Designing a minibinder against Paenibacillus sigma-70

The target is RNA polymerase subunit sigma-70 from Paenibacillus, possibly a single domain of it. Its sequence: MTDRELFDTYRRDVYYLCHYMLHNAADAEDICQEVFLKAFQTDRQGVERIKPWLLRIAVNMCKSHLDRRKRGVLKELKHFLLERRRDSEAADEALERKENELETELWLRALPVKNRTVMTLRYIHELSLQEIAETLNIPPGTVKSRLNRGLRQMRKESGKNNPNLKGAECLE

The starting binder has 69 residues: SKKERYEMYKYLIEKTASFATKKIEKAGAKKDLKKLEKFVNKVAKKGAYNYKSFAKLLVLVDDIENEIQ

Backbone model:
Amino acid sequence: MTDRELFDTYRRDVYYLCHYMLHNAADAEDICQEVFLKAFQTDRQGVERIKPWLLRIAVNMCKSHLDRRKRGVLKELKHFLLERRRDSEAADEALERKENELETELWLRALPVKNRTVMTLRYIHELSLQEIAETLNIPPGTVKSRLNRGLRQMRKESGKNNPNLKGAECLE
Amino acid sequence: SKKERYEMYKYLIEKTASFATKKIEKAGAKKDLKKLEKFVNKVAKKGAYNYKSFAKLLVLVDDIENEIQ
């Protein structure tokens, strides 16, 4: 499979995996590009299943990006709080940006990355439990338990009168 | 942006539904197929490509998969 064929076949799958994991379209585009650059520089001879292999690269890069984002957000929030009330207009814009970043962080915590990742691979990328286990290098039993935990949380959120979800629905 | 988030959930919902449709058709579960199609059509009609619709879809698919197992 040529580099062009690889990109054309899997670009959307990689992009939307990254977008769902990162909840930021610009970051997803950047990470997706880095995934394919790494794939082009890697000897793919002997790779039996290209899709799981490629998605493993994407997952690892998204996890590393999320770790850096978490550290960066905490640093910026600390700096923002120390400089609060210096300029009301500038402070309002900075506060809105930090609130948006915090909302994203809370959403990511609501469904842990490890559970979110397994659910994406299962339902979006059509991987079997065994393929997911191999892609993530974890036991199949762990894949099953992570799926069950993710689904349990989604059942809770989809059927609850959650004030946050209820507020969002009212904006219709 | 809100538009980009909408497109993401549209992709996620459509891919999940497409995968589930193939499995349900292979199992011959016609009632479950109609149930899935009704849900997907409702989302499309309302333009409700969001987290809540995606969560409901995954729960529906999980329920159907456990049923046809």
């Amino acid at each position: 499979m040529t580099d062009r064929e690889l990109f054309d076949t899997y670009r959307r799958d990689v992009y939307y995996l990254c977008h769902y994991m990162l909840h930021n379209a610009a970051d997803a585009e950047d990470i997706c590009q880095e995934v394919f650059l790494k794939a082009f520089q890697t000897d793919r001879q002997g790779v039996e299943r290209i899709k799981p292999w490629l998605l493993r690269i994407a997952v690892n890069m998204c996890k590393s990006h999320l770790d850096r984002r978490k550290r960066g957000v905490l640093k910026e929030l600390k700096h923002f709080l120390l400089e609060r009330r210096r300029d009301s207009e500038a402070a309002d814009e900075a506060l809105e940006r930090k609130e948006n970043e915090l909302e994203t962080e809370l959403w990511l915590r609501a469904l842990p990355v490890k559970n979110r990742t397994v659910m994406t691979l299962r339902y979006i990328h059509e991987l079997s439990l065994q393929e997911i286990a191999e892609t993530l290098n974890i036991p199949p039993g762990t894949v099953k338990s992570r799926l069950n935990r993710g689904l349990r949380q989604m059942r809770k959120e989809s059927g609850k009168n959650n004030p946050n979800l209820k507020g969002a629905e009212c904006l219709e | 942006s809100k538009k980009e988030r909408y497109e993401m959930y549209k992709y996620l919902i459509e891919k999940t539904a497409s995968f589930a449709t193939k499995k349900i058709e292979k199992a011959g579960a016609k009632k479950d197929l109609k149930k899935l199609e009704k849900f997907v059509n409702k989302v499309a009609k309302k333009g409700a490509y969001n987290y809540k619709s995606f969560a409901k879809l995954l729960v529906l698919v999980d329920d159907i998969e456990n049923e046809i197992q």

The site is mostly helical. It takes in target R12, D13, Y16, H19, Y20 and A25, a stretch from M119 to E126, and another from L151 to S158. The binder meets it with helices 1 and 3. Every structure and binding effect described here is computed, and none is measured. Each round mutates the best design so far, called the incumbent, and is judged against it.

What does L58->F do in round 1? The binder's L58, on helix 3, packs against target Y123 and M154.

Prediction: The mutation is expected to hurt badly, and no reliable binding pose emerges. Phenylalanine is still hydrophobic, so the likely trouble is fitting a broad, rigid ring into a space that suits leucine.

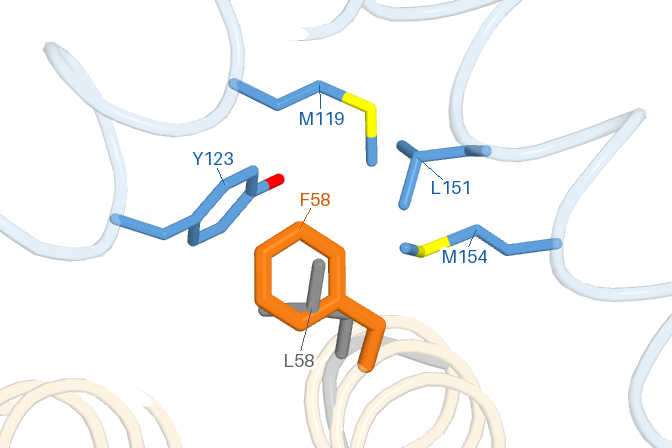
L58->F near target M119, Y123, L151 and M154, with the old side chain gray, the new one orange and the target's residues blue. Dashes in these pictures mark polar contacts in a single prediction; the text follows the consensus of the predictions, so the two can differ.

How does Y11->D fare in round 2? On binder helix 1, Y11 rests on target R12 and Y16 and hydrogen-bonds to target D13.

Prediction: The effect is strongly negative, and the binder cannot be placed with confidence. Aspartate probably lacks both the ring's packing surface and its reach, and it brings a negative charge toward target D13.

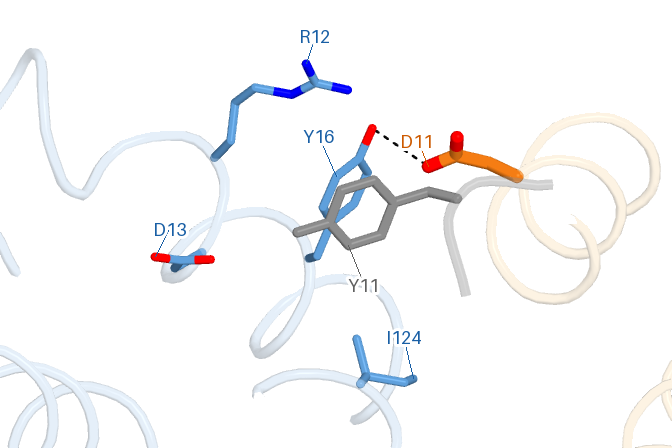
Y11->D shown with target R12, D13, Y16 and I124.

What comes of V59->D in round 3, where the helix 3 valine lies against target M154 and R155?

Prediction: This is expected to hurt a great deal. D59 forms a salt bridge with target R155 but leaves M154. Binder D63 loses its own bridge to R155, and binder F19 loses target R122. Gains elsewhere, including a hydrogen bond from binder T16 to the backbone of target Y123, do not compensate. The design seems to trade one salt bridge for another while giving up hydrophobic packing.

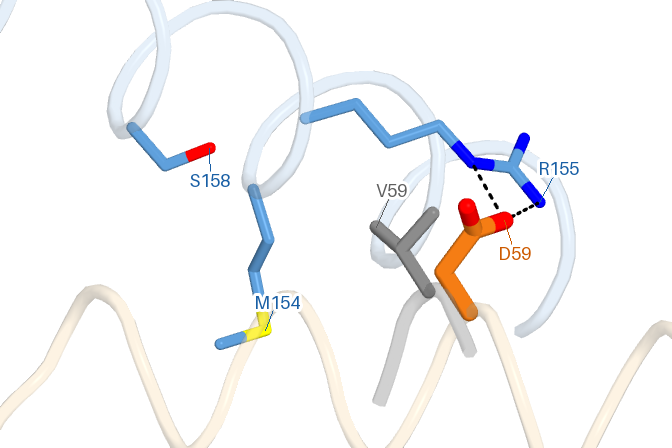
V59->D beside target M154, R155 and S158.

Round 4 tries Y9->N/Y11->S on helix 1. Binder Y9 hydrogen-bonds to target H23, while Y11 engages target R12, D13 and Y16. What happens?

Prediction: The pair is predicted to destabilize the complex severely, leaving no dependable pose. Serine keeps a hydroxyl but has no ring to carry it outward. That could account for the result, although Y9->N may share the blame.

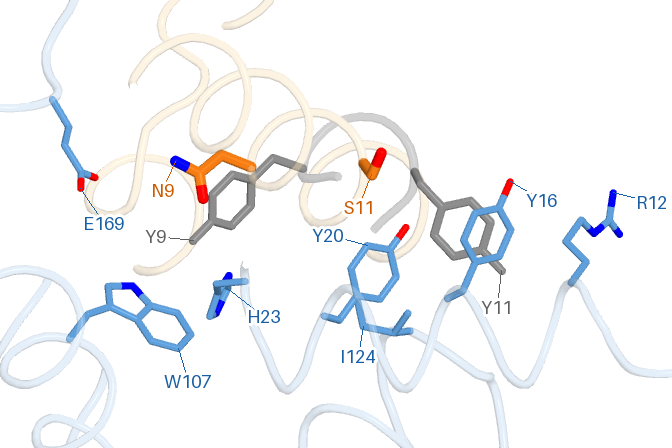
Y9->N/Y11->S with nearby target residues, including R12, Y16, Y20 and H23.

What about T16->V in round 5? This helix 1 threonine only grazes target Y123 and I124.

Prediction: The mutation is expected to help. V16 now packs against target Y123. Valine has nearly the shape of threonine, with a methyl in place of the hydroxyl, which probably suits a spot beside an aromatic ring. This design becomes the incumbent.

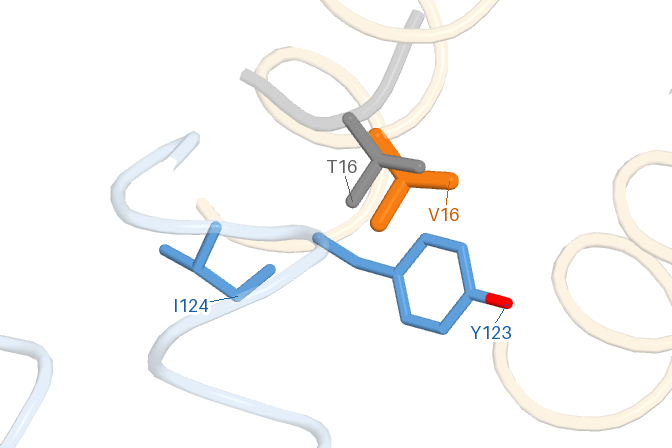
T16->V next to target Y123 and I124.

How does Y11->K perform in round 6? In the incumbent, binder Y11 touches target I124 as well as R12 and Y16, and still hydrogen-bonds to D13.

Prediction: The predicted effect is negative and large, with no trustworthy pose. Lysine could in principle pair with target D13, but a flexible chain apparently cannot replace the flat ring, and its charge may be unwelcome near target R12.

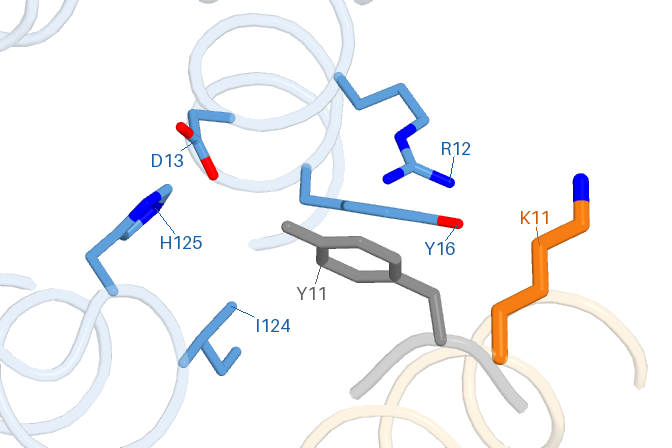
Y11->K among target R12, D13, Y16, I124 and H125.

Round 7 repeats Y11->D, now with V16 present. What follows from replacing the tyrosine that contacts target R12, D13, Y16 and I124?

Prediction: Once more it is expected to hurt badly, and the pose is uncertain. Acidic, basic and small polar replacements have all fared poorly, which suggests that the tyrosine itself matters more than any choice of charge.

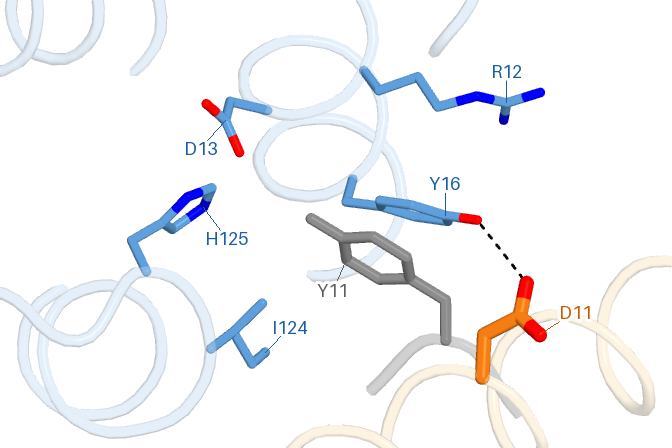
Y11->D against target R12, D13, Y16, I124 and H125.

What does M8->L/Y51->H bring in round 8? Binder M8, on helix 1, sits against target Y16, H19 and Y20. Y51, on helix 3, touches target W107 and E157, hydrogen-bonding to the latter.

Prediction: Together they are predicted to stabilize the complex. L8 keeps the methionine's partners, while H51 lies against target W107, L108 and M154, without the bond to E157 at this stage. A less flexible side chain at 8 or a smaller ring at 51 may fit better, but their contributions cannot be separated. Both are carried forward.

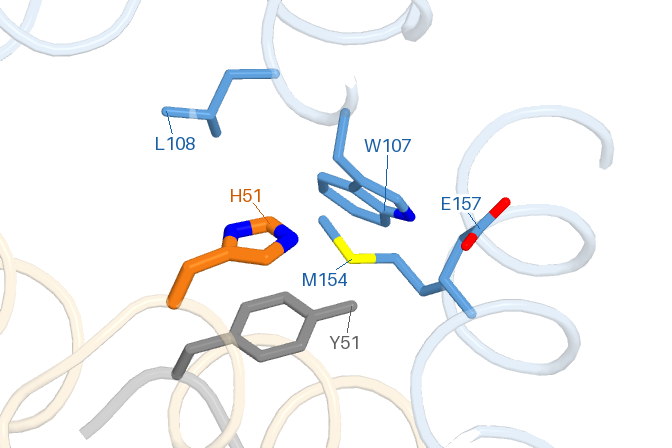
Y51->H with target W107, L108, M154 and E157.

What is the effect of F19->K/K38->V in round 9? Binder F19, on helix 1, packs against target R122, Y123 and E126, whereas K38, on helix 2, has no lasting contact with the target.

Prediction: The effect is very negative. K19 hydrogen-bonds to the backbone of target R122 and Y123 and touches Y123, I124 and E126, but binder K22 loses its salt bridge to E126. V38 stays clear of the target. Losing the ring and adding positive charge near target R122 is the likelier cause, though an effect of V38 on the binder's fold cannot be excluded.

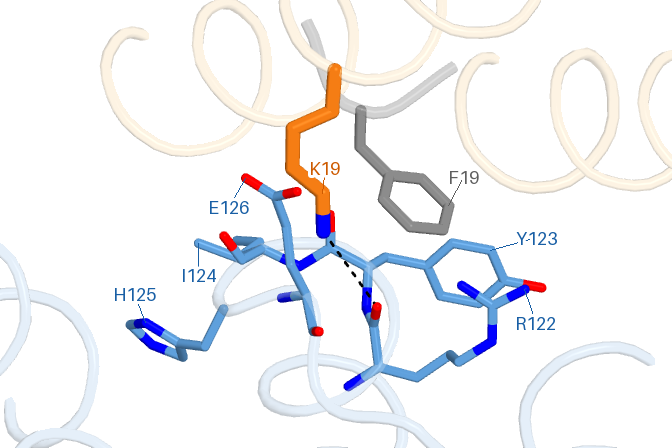
F19->K alongside target R122, Y123, I124, H125 and E126.

Round 10 combines F19->Y/E37->N/F54->Y. Binder F19 lies on target R122, Y123 and E126, E37 on helix 2 makes no regular contact, and F54 on helix 3 meets target Y20. How does the combination do?

Prediction: It is expected to help. Y19 stays against target Y123 and E126 and hydrogen-bonds to R122. Y54 touches target M154 as well as Y20, and N37 remains off the interface. Keeping the rings while adding hydroxyls plausibly suits these partly polar surroundings, though no single mutation can claim the gain. All three enter the incumbent.

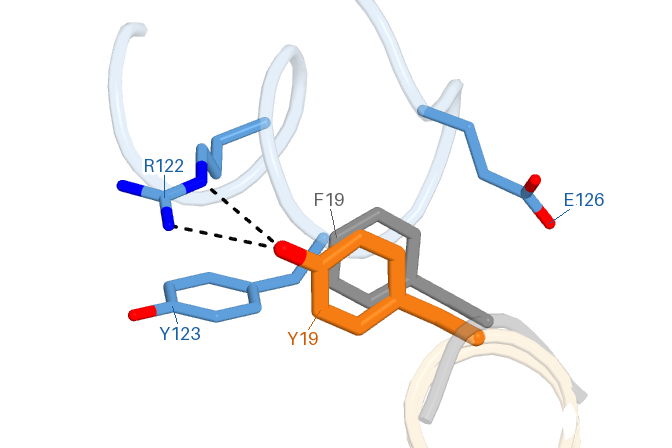
F19->Y facing target R122, Y123 and E126.

What happens with L12->F/L58->R in round 11? Binder L12, on helix 1, contacts target Y20 and I124, and L58 contacts target Y123 and M154.

Prediction: The pair is predicted to destabilize the complex greatly, and no convincing pose is found. Arginine puts a long, charged side chain into a hydrophobic spot, which is probably costly, and the bulk of F12 may add to the damage.

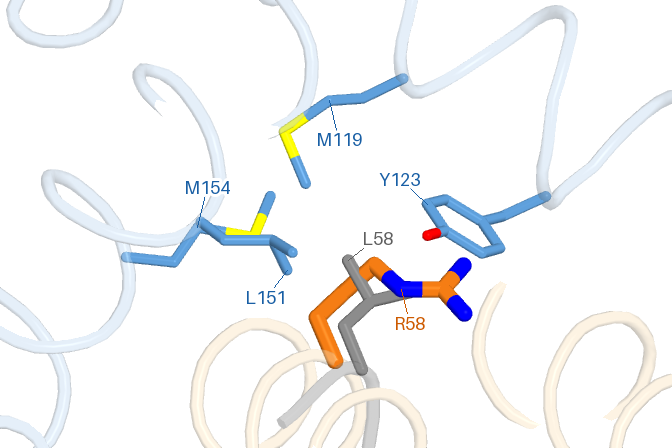
L58->R near target M119, Y123, L151 and M154.

And K15->F/K56->S in round 12? Binder K15, on helix 1, leans on target I124, and K56, on helix 3, leans on target S158.

Prediction: These are expected to hurt severely, with the binder's placement left in doubt. The original contacts do not explain so large a loss, and either mutation could be responsible.

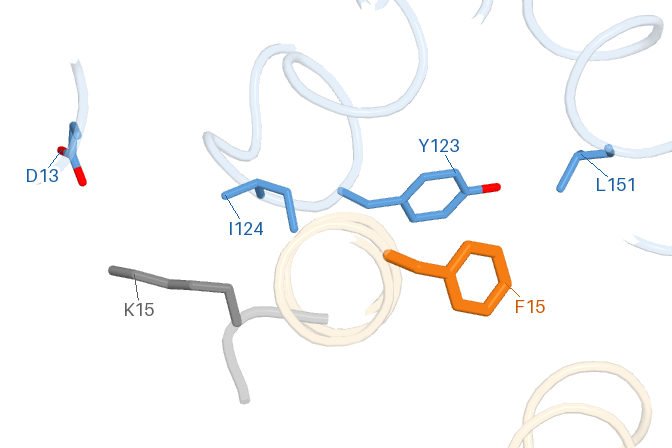
K15->F with target D13, Y123, I124 and L151, the variant laid onto the earlier design's pose.

How does L8->F/L12->F fare in round 13? Here binder L8 touches target H19 and Y20, and L12 touches target Y20 and I124.

Prediction: The predicted effect is negative. Both rings keep those partners and also reach target Y16, but binder E4 comes away from target A25, and binder Y54 from target Y20. The extra bulk may crowd out neighboring contacts. Since F12 is compatible with a pose here, L58->R looks the likelier cause of the lost pose in round 11.

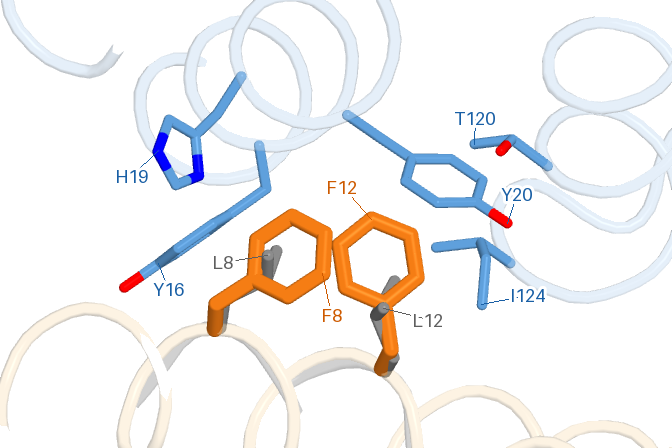
L8->F/L12->F beside target Y16, H19, Y20, T120 and I124.

What does L58->A/E65->A do in round 14? Both sit on binder helix 3, with L58 against target Y123 and M154 and E65 in a salt bridge with target R122.

Prediction: The pair is expected to hurt a lot. A58 only brushes target M119 and L151, and A65 loses hold of the target. Binder V16 gains contact with target I124, and binder K23 moves away from the like charge of R122, but that is not enough. A hollow at 58 and the missing salt bridge may both contribute.

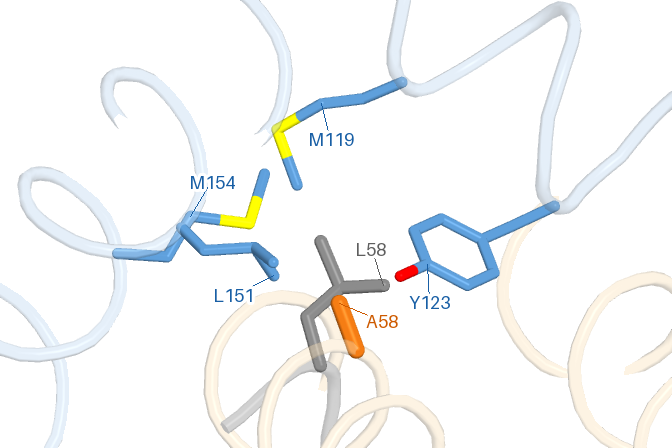
L58->A with target M119, Y123, L151 and M154.

Round 15 makes E65->K alone. What follows when the binder glutamate paired with target R122 changes charge?

Prediction: This is predicted to destabilize the complex. K65 places a positive charge near target R122, and binder Y19 loses its hydrogen bond to that arginine, although binder K23 is no longer close to it. Repulsion in place of attraction is the likely reason.

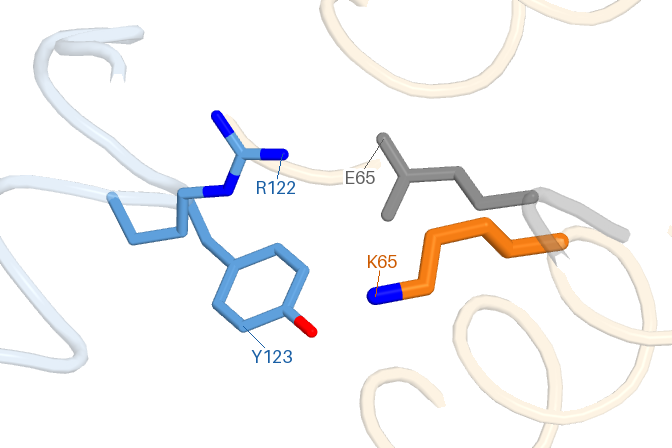
E65->K next to target R122 and Y123.

What about Y19->F/V59->D in round 16? Binder Y19 hydrogen-bonds to target R122 and rests on Y123 and E126, while V59 covers target M154 and R155.

Prediction: The effect is strongly negative, and no pose can be trusted. V59->D was very damaging on its own, and earlier incumbents held their pose with F19. The aspartate is therefore the main suspect, though losing the hydroxyl at 19 may also count.

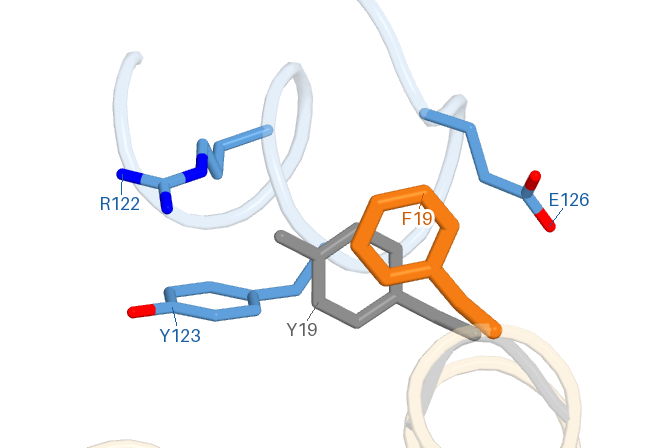
Y19->F with target R122, Y123 and E126, the variant laid onto the earlier design's pose.

What comes of L12->M in round 17, where the binder leucine packs against target Y20 and I124?

Prediction: The mutation is expected to help. M12 keeps the same partners, while binder Y19 gains packing on target R122 and binder Y54 on target I124. Unbranched, flexible methionine may let its neighbors settle in a way that leucine or a rigid ring does not. It joins the incumbent.

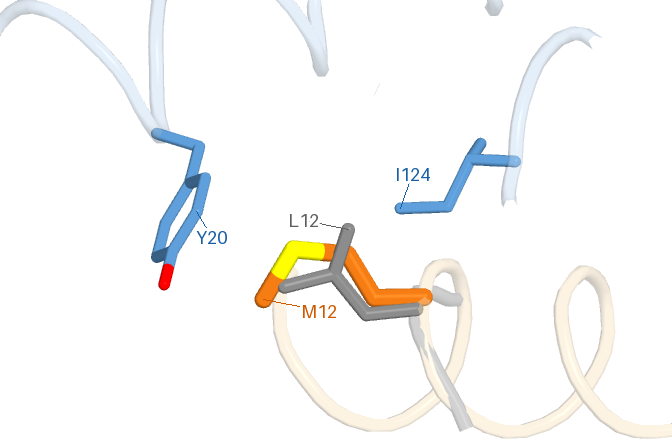
L12->M beside target Y20 and I124.

That incumbent is the best design overall. It carries M8->L/L12->M/T16->V/F19->Y/E37->N/Y51->H/F54->Y, has a confidently modelled interface, and is predicted to bind far better than the start. Its sequence: SKKERYELYKYMIEKVASYATKKIEKAGAKKDLKKLNKFVNKVAKKGAYNHKSYAKLLVLVDDIENEIQ

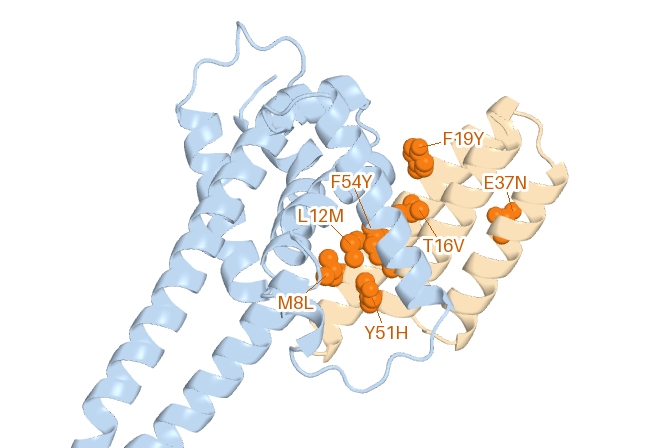
The whole final complex, with the target pale blue, the binder pale orange and the side chains that differ from the start as orange spheres.

What does this target want from a binder? On helix 1, the predictions favor tyrosine at 11, bonded to target D13 and packed on Y16 and I124. They favor moderately sized hydrophobic side chains around it: leucine at 8 and methionine at 12 against target Y20, and valine at 16 against Y123. Position 19 appears to need a ring, with tyrosine also bonding to target R122.

On helix 3, they favor leucine at 58 and valine at 59 over target M154, with histidine at 51 and tyrosine at 54 supported only in combination with other mutations. Binder D62 and D63 pair with target R155 in the final model, as K15 does with D13 and K22 with E126. Glutamate is preferred to lysine at 65, although its salt bridge is absent from that model.

The predictions argue against replacing Y11 with charged or small residues, making position 58 bulkier, smaller or charged, putting aspartate at 59, placing rings at both 8 and 12, and adding positive charge near target R122. The changes they favor are conservative ones that preserve the hydrophobic packing.